Shaping an antibody against the VWFA domain of MLBr01808

The site posed a problem of mixed chemistry: nonpolar side chains lay among charged and polar groups, across helices and loops, so a binder had to cover the former while leaving the latter with partners. The target was the VWFA domain of the UPF0353 protein MLBr01808 from Mycobacterium leprae.

Target sequence: VVMLVIDVSQSMRATDVEPNRMAAAQEAAKQFAGELTPGINLGLIAYAGTATVLVSPTTNRYATKNALDKLQFADRTATGEAIFTALQAIATVGAVIGGGEMPPPARIVLFSDGKETMPTNPDNPKGAYTAARTAKDQGVPISTISFGTVYGFVEINGQRQPVPVDDETMKKVAQLSGGNSYNAATLAELKAVYASL

Starting antibody Fv: VH: EVQLVQSGAEVKKPGESLKISCKGSGYLSSIDIIGWVRQMPGKGLEWMGIILLVTSYTRYSPSFQGQVTISADKSITTAYLQWSSLKASDTAMYYCAREPISFSSPDPLLWGQGTLVTVSS VL: DIVMTQTPLSSPVTLGQPASISCRSSQSVTEIDGKRWLSWLQQRPGQPPRLLIYEASNRASGVPDRFSGSGAGTDFTLKISRVEAEDVGVYYCMQDLSVPYTFGGGTKVEIK

Modelled complex:
């Protein structure tokens, strides 16, 4: 089981990756879904101020590709909740497929520009580091893809707001969960990262 | 509907051990947080610590670190509060409380009915 | 630890009159994105605590609209617009931004 978890917060509007961070992420995620081994169940979560399971784990790649085309920006970034939601979806599928005994192998692919705003302290019980430790304990590694550049910005109320990529948080999430961390600043780099997964 | 049901009142002597329980009825997510709260007679609320049911990840208030043990059995959605050696000063009402991980609305902070622990010689 | 300070300690109120309870935290419990990690609890005599307000201003399910919360940063207020007999009890503020979670000392609301 693979859970694809995509940040749709407002910082993903940044155009420091062409055409913007989210459009590049959508395209690369669709390529990943198409290249993933056909028997593997793939799910999709989008998150900003809360996390939503858009596609429960399935071998139907069209469901994931269609949902990726319909992502919409939202406020805030609750990375810890998104990881916890992915773990719950994995546990739910494991209970159905495995009959409640041993869950199938699972991993999370977390796609974000790194900034967590709910909570800002990642060691809060709902924070990203707590969630990553939980993933480790459940045997679910998180591979993180930090996406963007340090020069990214968005316009809010006509004012430029810097939204630099936060590679440190994403590296730590991967480390704590036993997964790998990647970064990408272009669509080509992002597609290469997805191909190596 | 989710409810928290705590084990019954206890009367103990100093030096005895005790383990009290907090069981979720209905369906609880394995990612929920259970907290323990002490209320000494006539006093306010004191947060003792929390546990994530799925991993037994715990965090204690400094005042309670080393004084109690918080544990869980996720297969039966139950959290525990345990003393190895009770003191008269442990006489209090003990509550458990549940909060969801999700920030989406509106699962309120739920409280158990409380467990009165009386420690007297 | 974040210290939560409530005032007043006791609030005797005539039925139908308003009550106001203040809570001050030793450091901000409002995050950059505006989330306020502040809740209000009610404990009626002989009963467990009950959530009234979460995120400083949102009423929990089943809480009458005479209860309202406000504030940001370090200063928060719970208001009861018209106190009823069932509102007698002790009210606590609580922060859940940082472990350990901490409570105010409580405010006893009683009918005079």

All structures and effects on binding described here came from computational prediction, not from experiments. Antibody residues are marked HC (heavy chain) or LC (light chain) and numbered sequentially along each chain; unmarked residues belong to the target.

1. The first round changed HC Pro100 to Trp in CDR-H3, where the proline's backbone hydrogen-bonded to target Lys126. The swap was predicted to be severely damaging, and the starting design remained the current lead. No reliable binding geometry emerged, possibly because the loop could not accommodate so large a ring.

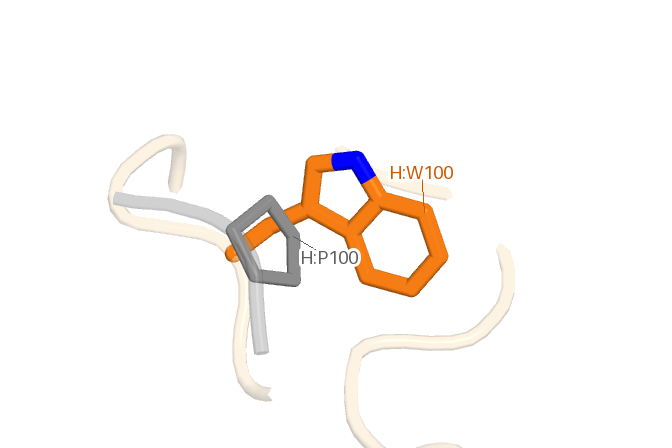
HC Pro100 to Trp, with the old side chain gray and the new one orange; target residues, blue in close-ups, were too distant to draw here. These views use one predicted model apiece and draw its polar contacts as dashes; the discussion ignores those that don't recur across predictions.

2. In CDR-L1, LC Glu31 to Gln neutralized a residue that lay against Pro119 and Thr120 and hydrogen-bonded to the threonine's side chain and backbone. Predicted affinity decreased sharply, and the swap was dropped. The antibody could not be placed with confidence, leaving no contacts to explain so large a response.

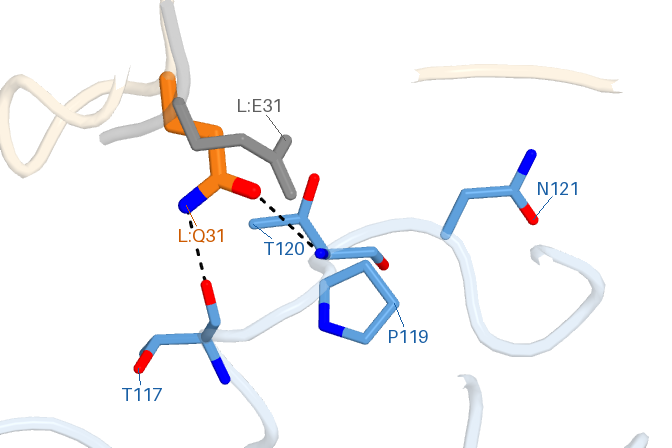
LC Glu31 to Gln, beside target Thr117, Pro119, Thr120 and Asn121.

3. Next came LC Asp33 to Leu in the same loop. The aspartate touched Arg76 and Thr117, with a salt bridge and backbone hydrogen bond to the former and a hydrogen bond to the latter. The change was computed to be unfavorable and was set aside. The modelled complex was uncertain, but leucine probably suited these polar neighbors poorly.

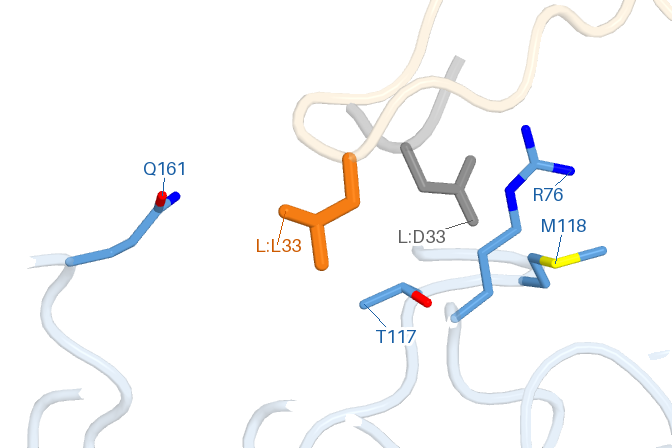
LC Asp33 to Leu, with target Arg76, Thr117, Met118 and Gln161.

4. Also in CDR-L1, LC Lys35 to Tyr replaced a side chain resting on Met118. This variant was predicted to bind far more tightly and became the current lead. Tyrosine kept the methionine contact and reached Arg76 as well. Its ring likely offered both a broad surface, while removing a positive charge near the arginine.

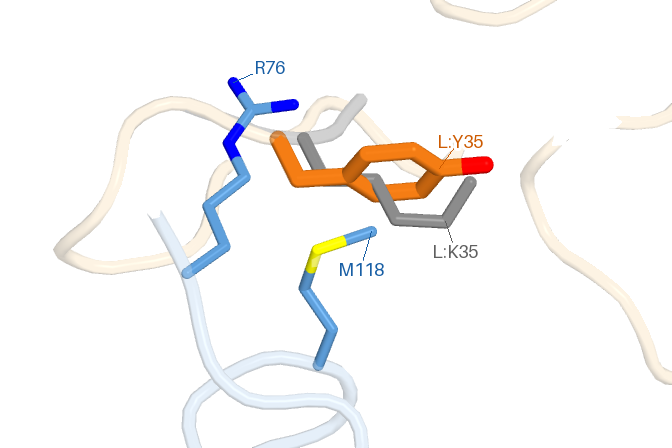
LC Lys35 to Tyr, with target Arg76 and Met118.

5. LC Trp37 to Tyr shrank the CDR-L1 ring that lay against Pro119. The predicted effect was negative, so tryptophan stayed. Tyrosine only grazed Met118 and Pro119, and other contacts disappeared: the LC Asp33 salt bridge to Arg76, the LC Asp96 backbone hydrogen bond to Asn124, and the LC Tyr101 contact with Pro125. The larger ring may have helped seat the light chain.

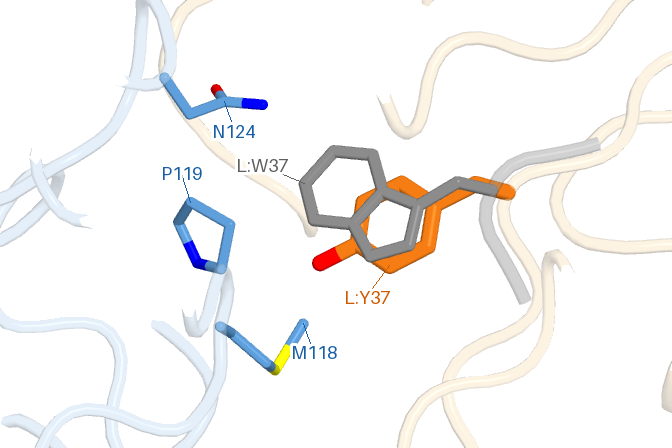
LC Trp37 to Tyr, near target Met118, Pro119 and Asn124.

6. This round combined HC Ile31 to Phe in CDR-H1 with HC Pro100 to Ser. The isoleucine touched Phe84 and Gln88, and the proline made its backbone hydrogen bond to Lys126. The pair was predicted to be advantageous, and both were carried forward. Phenylalanine extended the old contacts to Leu87 and Thr134, while serine preserved the backbone bond. HC Thr55 also met Asp137, although HC Ile101 left Glu81 and LC Tyr101 left Pro125. Fuller coverage of the helices was a plausible reason, but neither swap was tested alone.

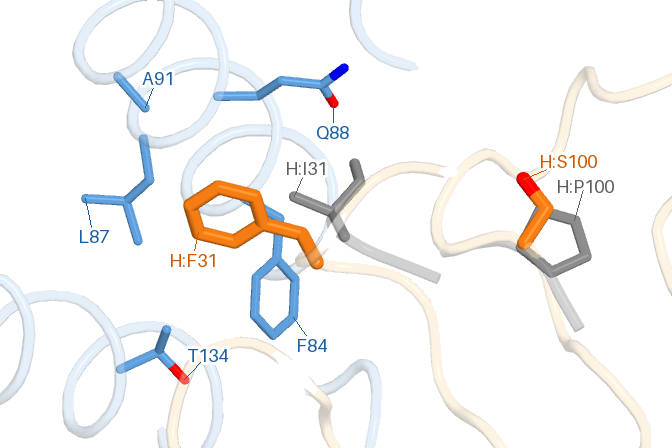
HC Ile31 to Phe and HC Pro100 to Ser, with target Phe84, Leu87, Gln88, Ala91 and Thr134.

7. HC Ile33 to Trp enlarged a CDR-H1 residue touching Pro125 and Lys126. Predicted affinity increased, making this the current lead. Tryptophan lay against Pro125 and Thr130 and hydrogen-bonded to the proline's backbone, while HC Ile50 lost contact with that proline. The indole probably helped by offering a nonpolar face and a hydrogen-bond donor together.

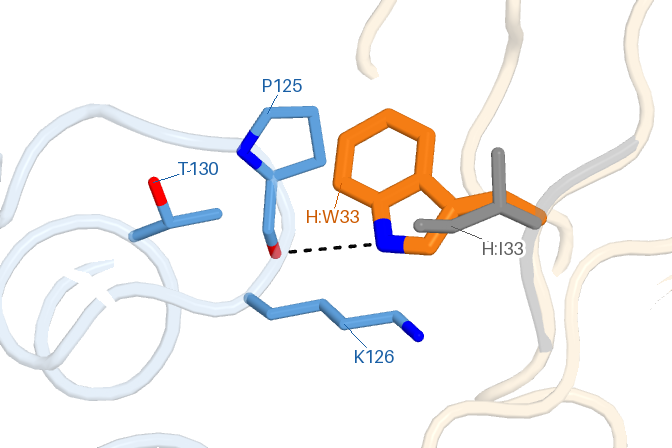
HC Ile33 to Trp, with target Pro125, Lys126 and Thr130.

8. In CDR-H2, HC Leu52 to Val shortened a side chain that spanned Phe84 and Thr134. The result was computed to be strongly unfavorable, and leucine was retained. Valine made no lasting target contact, although HC Tyr57 now touched Thr130. Being hydrophobic was apparently insufficient without the length to reach the helices.

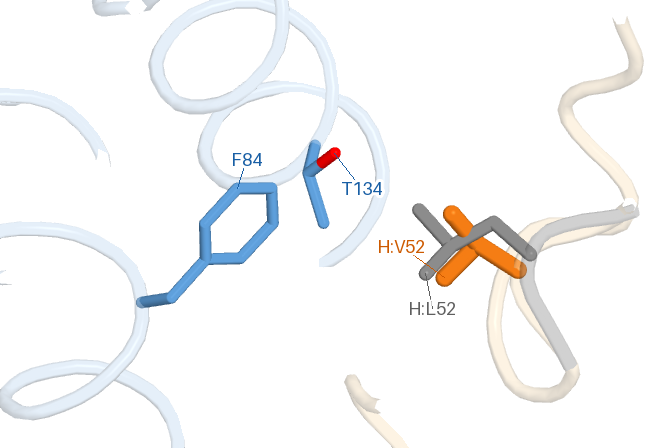
HC Leu52 to Val, with target Phe84 and Thr134.

9. HC Phe103 to Tyr added a hydroxyl to a CDR-H3 residue nestled among Ala78, Glu81, Met118 and Lys126, its backbone hydrogen-bonded to Glu81. Predicted affinity was essentially unchanged, and the current lead stood. Tyrosine kept those contacts and added a hydrogen bond to the Met118 backbone, which perhaps only repaid the cost of taking the hydroxyl out of water.

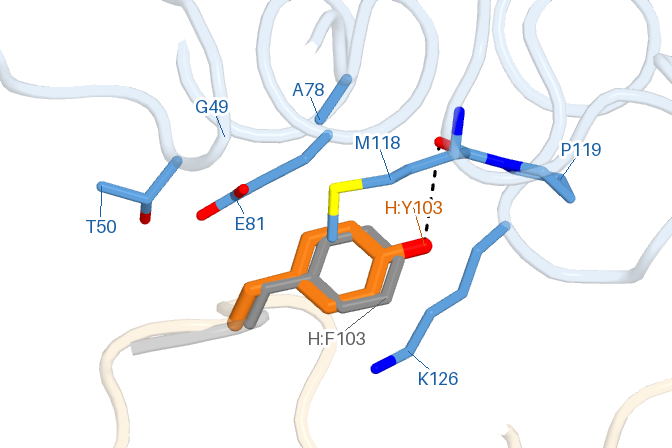
HC Phe103 to Tyr, among target residues including Ala78, Glu81, Met118 and Lys126.

10. LC Ser98 to Thr altered a CDR-L3 position with no persistent target contact. The swap was predicted to be tolerated, without benefit, and was not kept. Threonine also stayed clear of the target, so its extra methyl group presumably had nothing to engage.

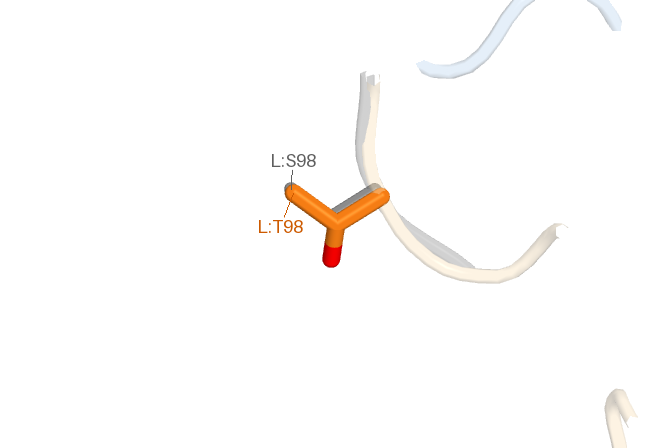
LC Ser98 to Thr, with no target residue near enough to draw.

11. HC Ser29 to Tyr, in CDR-H1, was paired with LC Trp37 to Asn. The serine hydrogen-bonded to Gln88, and the tryptophan covered Pro119. The variant was predicted to bind more weakly, and both swaps were discarded. Tyrosine merely brushed Gln88, and asparagine found no stable partner on the target. Either loss, or both, could have been responsible.

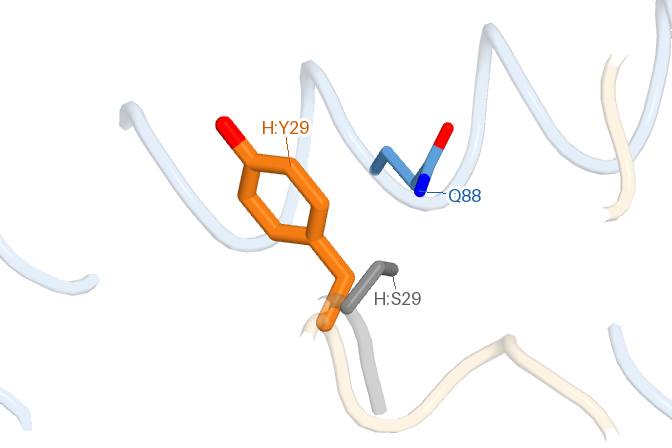
HC Ser29 to Tyr, beside target Gln88.

12. HC Leu52 to His put a polar ring where leucine touched Phe84 and Thr134. The predicted effect was negative, leaving the current lead in place. Histidine kept only Phe84, and the antibody shifted. HC Ser29 lost its bond to Gln88, and HC Phe31 left Leu87 and Gln88. In exchange, HC Leu28 made a backbone hydrogen bond to Gln88, and HC Trp33 met Phe84 and Lys126. Histidine seemingly fitted the helical surface less well.

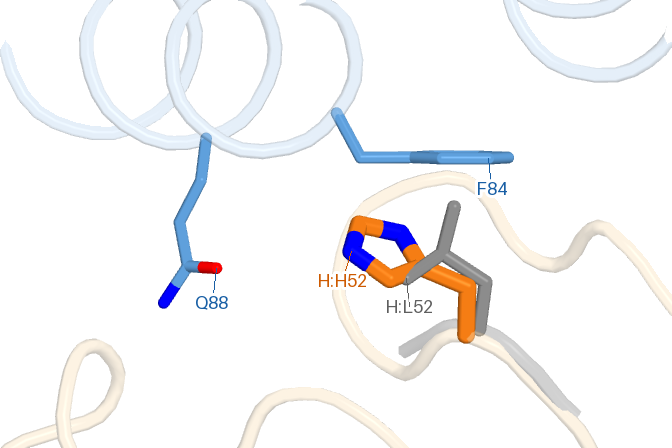
HC Leu52 to His, with the old binder overlaid on the new pose, near target Phe84 and Gln88.

13. LC Ser98 to Glu introduced a charge where serine had no regular target partner. The predicted effect was neutral, and serine remained. Glutamate only skimmed Asn124, suggesting that this position lay at the margin of the interface.

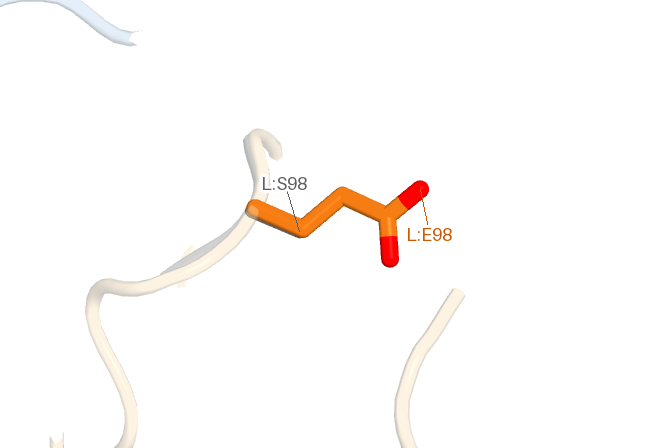
LC Ser98 to Glu, with no target residue within drawing range.

14. LC Glu31 to Gln was tried again, now on the current lead, where glutamate touched Thr120 and hydrogen-bonded to its side chain and backbone. Predicted affinity held about level, and the swap was not adopted. Glutamine reproduced those contacts, so the charge appeared dispensable here. The contrast with round 2 may have reflected firmer anchoring elsewhere, though the contacts did not establish this.

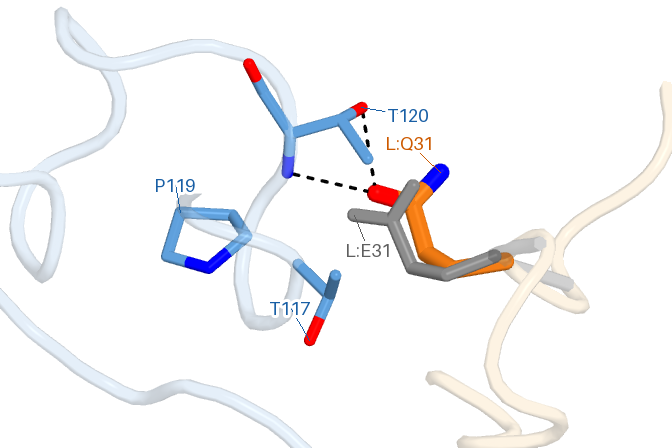
LC Glu31 to Gln, with target Thr117, Pro119 and Thr120.

The best design overall came from round 7 and was predicted to bind far more tightly than the start. It carried LC Lys35 to Tyr, HC Ile31 to Phe, HC Pro100 to Ser and HC Ile33 to Trp.

Final sequence: VH: EVQLVQSGAEVKKPGESLKISCKGSGYLSSFDWIGWVRQMPGKGLEWMGIILLVTSYTRYSPSFQGQVTISADKSITTAYLQWSSLKASDTAMYYCARESISFSSPDPLLWGQGTLVTVSS VL: DIVMTQTPLSSPVTLGQPASISCRSSQSVTEIDGYRWLSWLQQRPGQPPRLLIYEASNRASGVPDRFSGSGAGTDFTLKISRVEAEDVGVYYCMQDLSVPYTFGGGTKVEIK

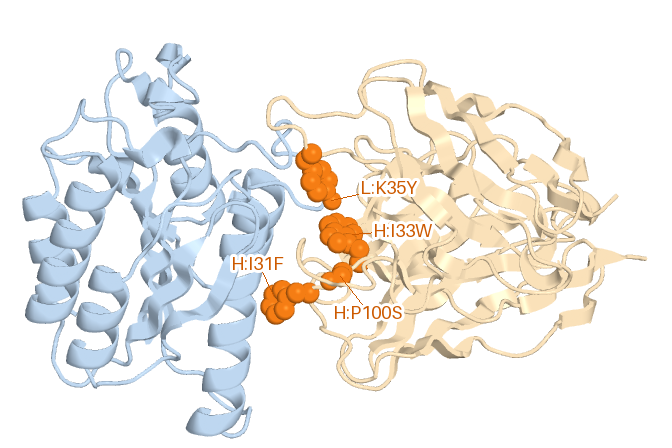
The whole final complex, with the target pale blue, the binder pale orange and side chains differing from the start as orange spheres.

On the target's helices, the predictions favored nonpolar side chains with enough reach: HC Leu52 against Phe84 and Thr134, and HC Phe31, tested only alongside HC Ser100, against Leu87 and Gln88. On its loops they favored aromatics: LC Tyr35 at Arg76 and Met118, LC Trp37 at Pro119, HC Trp33 at Pro125, and Phe or Tyr at HC 103. Polar partners completed the preferred interface, with LC Asp33 facing Arg76 and Thr117, and LC 31 hydrogen-bonding to Thr120, more dependably as Glu than as Gln.

The predictions argued against tryptophan at HC 100, leucine at LC 33, a shorter or polar residue at HC 52, and a smaller side chain at LC 37. Swaps at the peripheral LC 98 offered no computed gain.